Engineer: Let's take one design problem from its starting point. These are the two sequences.
Target, a peptidoglycan binding-like domain-containing protein from Nostocales, possibly one domain of it: MSANVQTSQSLPTLQSGNTGEAVRYLQRILNCLSYGPVATDANFGPQTETAVKNFQSNYPPLAVDGVVGSQTWWQIVRVFADSSFCNNSAK
Starting binder, a 64-residue minibinder: SEEEMEEEKRRMIKGTRAFLKNLDAYKEEAKRRGDDGMSDEEKDVAYAEMREGLKKALRAIINS

Co-folded model of the target and the binder:
């Protein structure tokens, strides 16, 4: 469930080099919101990092650092929730 | 393919449900650590908003 974040149950902080199902979930959301295409391979690589930075740049005052901490997670979920299932289609 | 799109919807549903299931634990751990600059009240509000957003997204996927 959590990415390779420690056994802590806090929101998973995801960044370059992380792996796991939380990364895959993030990748699916980024693709759905048209910040992809990124592979949904559960490996946070350069494509995923670029997509995150592009997302962050559209939502000041998020730091444009390619790291999905709690502030970026909250914004991603809000945009996802308001997308009416990513504009009526999972792309 | 149409089959691949339906499978992707199921995977998105599964991921969203898993994240929802863990939100209370995420909130309680964030309160325990106290290292993110948010008061407990601010955390309660933020996590409630996230829960409602994920539930809204889940309903949209299921109804698509």
């Amino acid at each position: 469930m959590s990415a390779n974040v420690q056994t802590s149950q806090s929101l998973p902080t995801l960044q370059s080099g992380n792996t796991g199902e939380a990364v895959r979930y993030l990748q699916r959301i980024l693709n759905c919101l048209s910040y992809g295409p990124v592979a949904t391979d559960a490996n946070f690589g350069p494509q995923t990092e670029t997509a995150v930075k592009n997302f962050q740049s559209n939502y000041p005052p998020l730091a444009v650092d390619g790291v999905v901490g709690s502030q970026t997670w909250w914004q991603i979920v809000r945009v996802f929730a308001d997308s009416s299932f990513c504009n009526n289609s999972a792309k | 393919s149409e089959e691949e799109m339906e499978e992707e919807k199921r995977r998105m549903i599964k991921g969203t449900r898993a994240f929802l299931k863990n939100l209370d634990a995420y909130k309680e751990e964030a309160k325990r650590r106290g290292d993110d600059g948010m008061s407990d009240e601010e955390k309660d509000v933020a996590y409630a908003e996230m829960r409602e957003g994920l539930k809204k997204a889940l309903r949209a996927i299921i109804n698509s």
Where does the binder sit?

Analyst: On a largely greasy, aromatic face of the target. Its helices supply Y25, R28, I29, C32, S70, Q71, W73, W74, V77, F80, A81 and D82, and its loops supply S8 to P12, S84, F85 and A90. The binder is two helices joined by a loop. In helix 1, E8 forms a salt bridge with target R28, M12 fills the pocket around I29 and F80, and F19 lies against Y25 and W73. In helix 2, M50 and L54 cover W73, W74 and V77, while K56 pairs with D82. The structures are computed, and every effect I report rests on a structure prediction model's interface score, not on a measurement.

Engineer: First variant: G15A+F19V, both in helix 1. G15 only grazes target Y25, while F19 packs against L11, Y25 and W73. What happens to binding?

Analyst: It probably deteriorates, by a wide margin, so the working design stays as it was. A15 now rests on Y25, but V19 keeps only Y25, and neighbouring contacts to L11, P12 and W73 disappear. The likely reason is size: valine is too small to cover what phenylalanine covered.

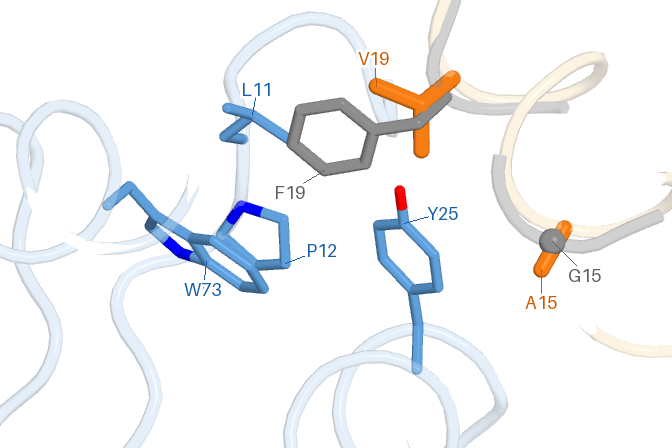
Binder replacements F19V and G15A, old side chains gray and new ones orange, near target residues L11, P12, Y25 and W73 in blue. Dashes in these pictures mark polar contacts in a single prediction; some don't hold up in repeat predictions, and the text doesn't count them.

Engineer: Next, Y26L+A60R on the same working design. Y26 in helix 1 packs on target S10, L11 and P12; A60 in helix 2 packs on S84 and F85. An improvement or a regression?

Analyst: A predicted regression, and a large one; neither replacement is kept. The model settles on no reliable placement, so new contacts can't be read. One plausible factor is that arginine brings bulk and charge to a spot where a small alanine sat against F85.

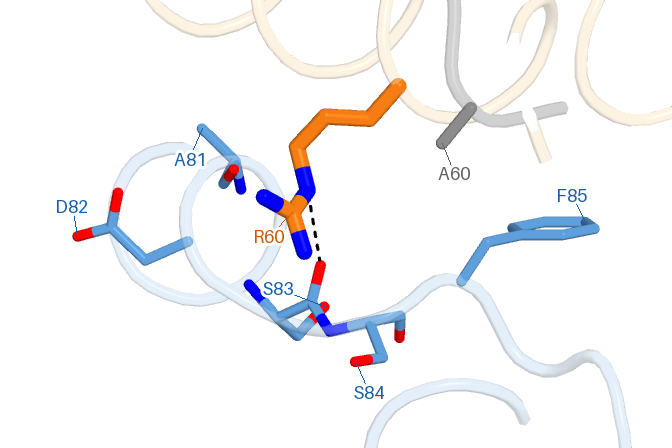
Binder replacement A60R near target residues A81, D82, S83, S84 and F85.

Engineer: Now M12F+Y26F+Y47H+K56R. M12 packs on R28, I29, C32 and F80; Y26 on S10, L11 and P12; Y47 on L11 and W74. K56 packs on A81 and pairs with D82. Is this the better binder?

Analyst: No, it is predicted much worse, and the working design stands. F12 keeps its pocket and adds F85, but F26 holds only L11, H47 loses steady contact and R56 just brushes D82. The losses at the other three positions probably outweigh the gain at 12, though no single replacement can be blamed.

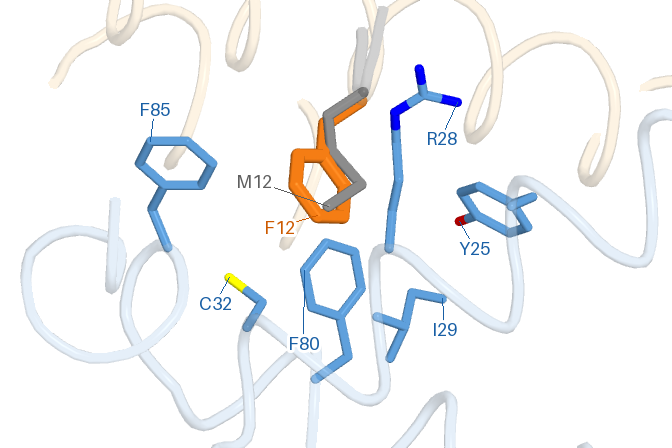
Binder replacement M12F near target residues Y25, R28, I29, C32, F80 and F85.

Engineer: T16V+E29L, then, both in helix 1. T16 hydrogen-bonds to target Y25 and packs on it; E29 lies along S8, Q9 and S10. What happens to binding?

Analyst: Expect a steep deterioration; both are dropped. The binder adopts a different pose, in which V16 only skims V77 and L29 has no steady partner. Valine can't make the side-chain hydrogen bond that threonine made, which may contribute.

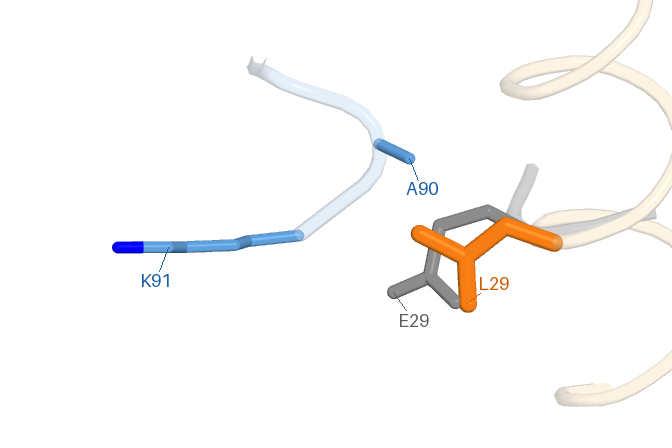
Binder replacement E29L, with the old binder laid onto the new pose, near target residues A90 and K91.

Engineer: Next is F19M+D35E. F19 has its L11, Y25 and W73 contacts; D35, in the loop, has no steady target contact. Improvement or regression?

Analyst: A predicted improvement, so both replacements carry forward. M19 still packs on Y25 and W73 but gives up L11, and E35 lightly touches S10. Nearby, D36 gains a hydrogen bond to S70 and packing on W74. Those gains may explain the result, but the two replacements aren't separated.

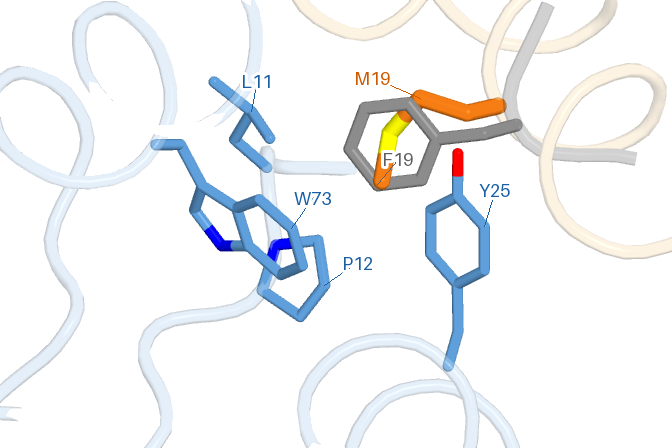
Binder replacement F19M near target residues L11, P12, Y25 and W73.

Engineer: With M19 and E35 in place, take M5Q+A46W. M5 just reaches target K91, and A46 in helix 2 packs on W74. Is this variant the better binder?

Analyst: No, it is predicted plainly worse, and the working design is unchanged. W46 hydrogen-bonds to the backbone of S70 and packs on S70 and W73, but the pose shifts: Y26 loses P12, and E29 loses Q9 and S10. Q5 touches nothing steadily. Tryptophan's bulk may be what displaces the binder.

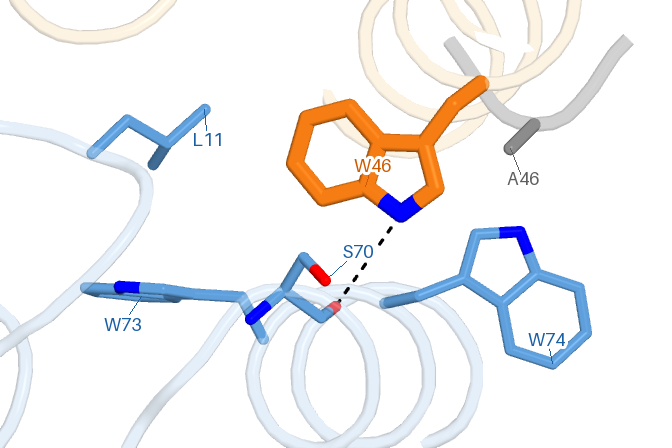
Binder replacement A46W near target residues L11, S70, W73 and W74.

Engineer: What about R32W+D36N? R32, late in helix 1, brushes target S8, while D36 hydrogen-bonds to S70 and packs on W74. What happens to binding?

Analyst: It probably deteriorates sharply, so R32 and D36 remain. No dependable pose emerges, which leaves the new contacts unknown. The old contacts don't show which replacement matters more.

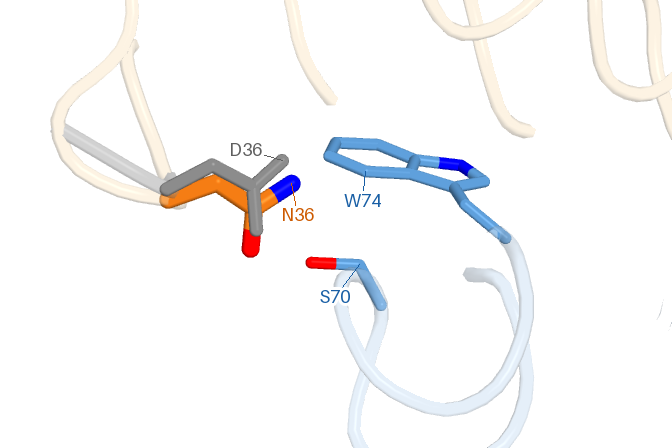
Binder replacement D36N, with the variant laid onto the earlier design's pose, near target residues S70 and W74.

Engineer: N22L+I61L next. N22 has no steady target contact; I61 in helix 2 packs on F85. Improvement or regression?

Analyst: A regression, predicted to be large; neither is adopted. L61 still packs on F85 and L22 still touches nothing steadily. Elsewhere, A57 and A60 gain contacts with A81 and S84, while E29 loses Q9 and S10, and D36 loses its hydrogen bond to S70. Those lost polar-side contacts may matter, but the edited positions themselves don't explain the size of the drop.

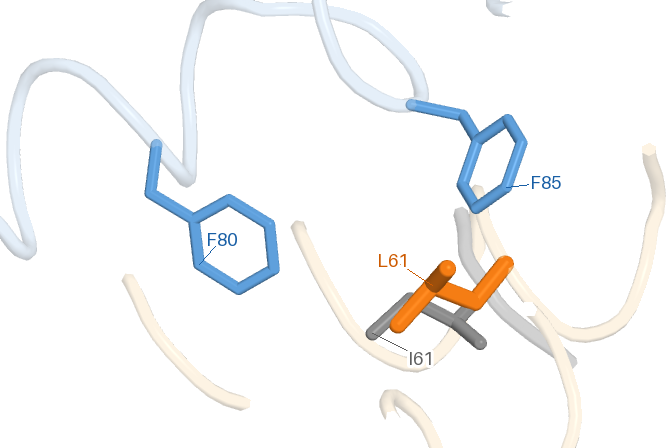
Binder replacement I61L near target residues F80 and F85.

Engineer: Now a broader one: E8Q+E35S+E49S+L54G. E8 pairs with target R28, E35 grazes S10, E49 pairs with R78 and L54 packs on V77. Is it predicted to bind better?

Analyst: No, far worse, and all four are discarded. The predicted placement is unreliable. Together the replacements remove two negative charges that faced arginines and a greasy side chain that faced V77, a likely but unseparated cause.

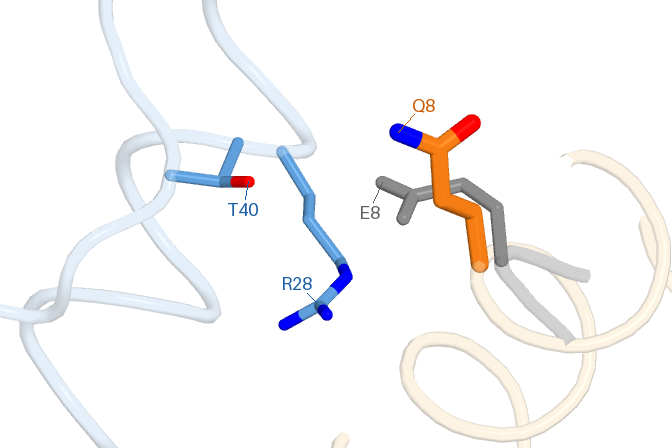
Binder replacement E8Q, with the variant laid onto the earlier design's pose, near target residues R28 and T40.

Engineer: R32I+A57F. R32 brushes target S8, and A57 in helix 2 sits on F80. What happens to binding?

Analyst: A severe deterioration is the likely result; the working design keeps R32 and A57. Again there is no trustworthy pose. Phenylalanine is much larger than alanine and may not fit beside F80.

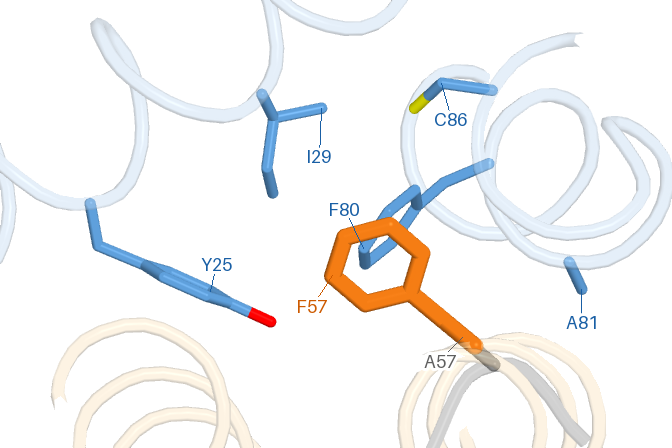
Binder replacement A57F, with the variant laid onto the earlier design's pose, near target residues Y25, I29, F80, A81 and C86.

Engineer: Then M19L+E29S+M38Y+A57M. M19 packs on Y25 and W73, E29 on S8, Q9 and S10, M38 in the loop on W74, and A57 on F80. How does it compare with the working design?

Analyst: As a predicted regression, again a big one, with nothing carried over. The model finds no firm placement. Four contacting positions change at once, so the contacts can't say which one is responsible.

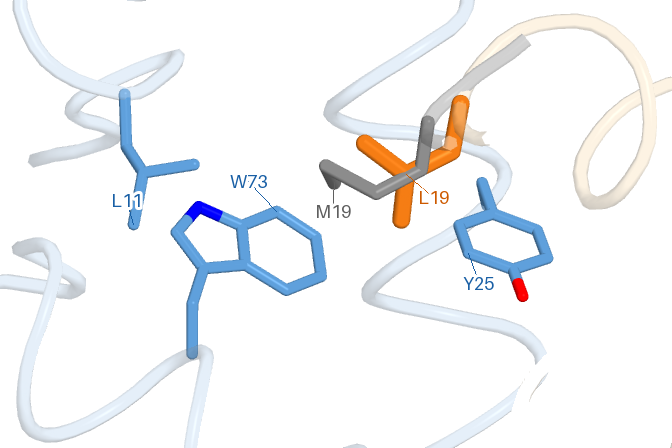
Binder replacement M19L near target residues L11, Y25 and W73.

Engineer: R11E+M12I, neighbours in helix 1. R11 packs on target R28 despite the like charge; M12 covers Y25, R28, I29, C32 and F80. Is this the better binder?

Analyst: Yes, predicted better, and both enter the working design. E11 still packs on R28, while I12 keeps only R28 and F80. D36 loses W74 and A60 loses F85. The contact count doesn't favour this variant, so the likely benefit is charge: a glutamate beside R28 attracts where an arginine repelled.

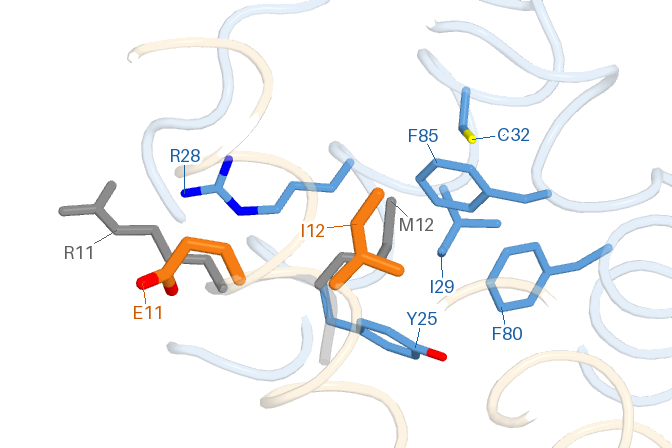
Binder replacements M12I and R11E near target residues Y25, R28, I29, C32, F80 and F85.

Engineer: From there, I12M+M19F+D36E+A46M. I12 packs on R28 and F80, M19 on Y25 and W73, and A46 on W74. D36 hydrogen-bonds to S70 and packs on it, and its backbone hydrogen-bonds to Q71. What happens to binding?

Analyst: It probably improves, and all four replacements are kept, with positions 12 and 19 back to their starting residues. M12 regains I29 and C32 and adds F85; F19 covers P12, Y25 and W73; M46 spans S70, Q71 and W74. E36 only grazes Q71. The wider greasy cover probably outweighs that polar loss, though the four aren't separated.

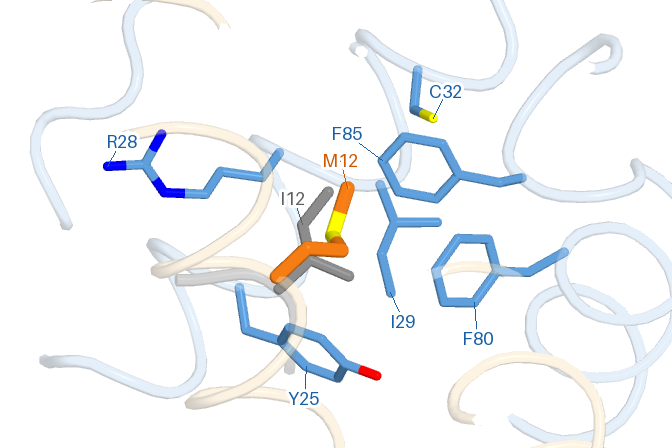
Binder replacement I12M near target residues Y25, R28, I29, C32, F80 and F85.

Engineer: On that design, E8R+L54H. E8 holds its salt bridge with target R28, and L54 packs on V77. Improvement or regression?

Analyst: A predicted regression, and a large one, so E8 and L54 stay. R8 has no steady contact. H54 gains a hydrogen bond to Y25 and packs on Y25 and V77, and E11 picks up a salt bridge with R28, but Y47 loses S70. Placing a positive charge near R28 is a likely liability.

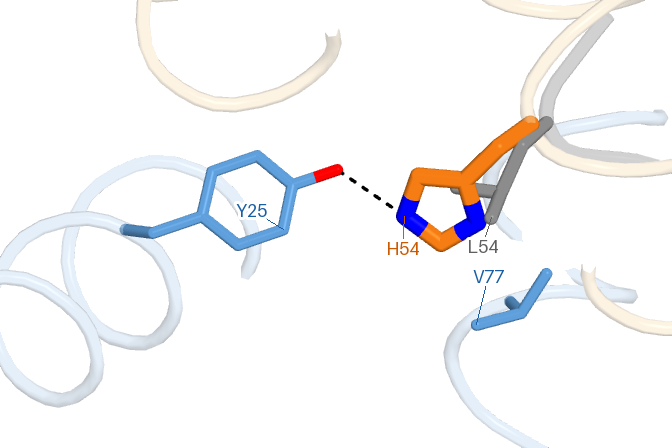
Binder replacement L54H near target residues Y25 and V77.

Engineer: R32H+E49D. R32 now has no steady target contact, and E49 in helix 2 hydrogen-bonds to W74. Is this one predicted to be better?

Analyst: No, predicted worse, by a plain margin; neither is taken up. D49 keeps the hydrogen bond and also packs on W74, while H32 still touches nothing steadily. The contacts don't explain the decline.

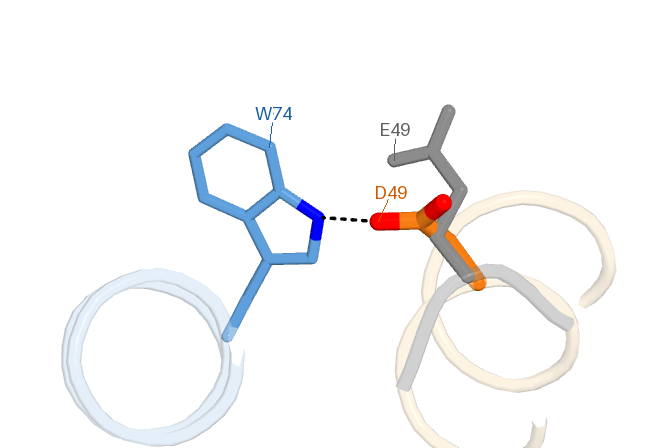
Binder replacement E49D near target residue W74.

Engineer: And G53L+L54Y? G53 just touches target V77 and A81; L54 packs on V77. What happens to binding?

Analyst: A marked deterioration is predicted, and the working design holds. L53 packs on V77, R78 and A81, Y54 on Y25 and V77, E11 gains a salt bridge with R28, and A57 reaches A81. Contacts increase, so they don't account for the drop; the added bulk may strain the fit.

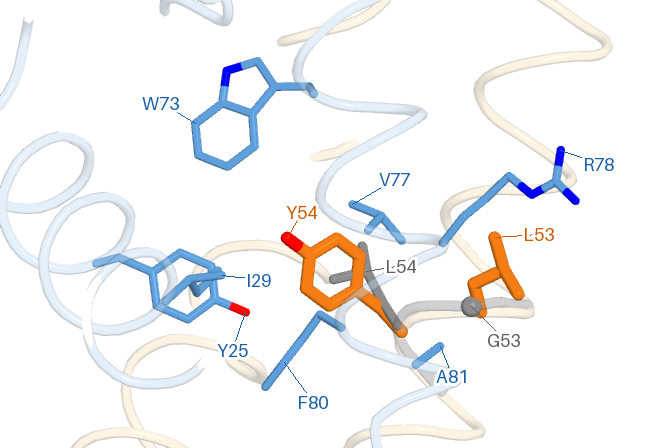
Binder replacements L54Y and G53L near target residues Y25, I29, W73, V77, R78, F80 and A81.

Engineer: Which design is the overall best?

Analyst: The one that took in I12M+M19F+D36E+A46M. Against the start it differs by R11E, D35E, D36E and A46M, and it is predicted to bind far better, with a confidently modelled interface.
Final binder: SEEEMEEEKREMIKGTRAFLKNLDAYKEEAKRRGEEGMSDEEKDVMYAEMREGLKKALRAIINS

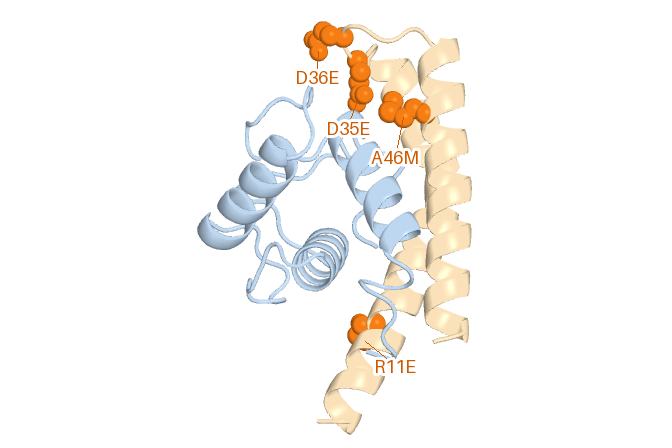
The whole final complex, with the target in pale blue, the binder in pale orange, and side chains that differ from the start as orange spheres.

Engineer: So what does this target want from a binder?

Analyst: The predictions favor a greasy core with well-placed charges around it. At 12, a flexible methionine fills the pocket around I29, C32, F80 and F85; isoleucine also appeared in an improved variant. At 19, phenylalanine and methionine both featured in improvements, whereas valine and leucine appeared only in variants that fell far behind. M50 and L54 cover W73, W74 and V77. Glycine, histidine and tyrosine at 54 all came with large predicted losses, though never alone.

Near target R28, the predictions favor negative charge: E8 kept, and probably E11. Keep K56 opposite D82, T16 against Y25, and Y26 against L11 and P12; changes there came only in much weaker variants, always with company. At 46, methionine joined an improvement, while tryptophan came with a shifted pose and a plain loss.

Avoid bulk at 57, where both phenylalanine and methionine accompanied large losses, and be wary of it at 60. Be cautious at 32 as well: all three replacements tried there came with losses, even though R32 has little contact to explain them. Above all, don't just count contacts, since some variants gained them and were still predicted to bind worse.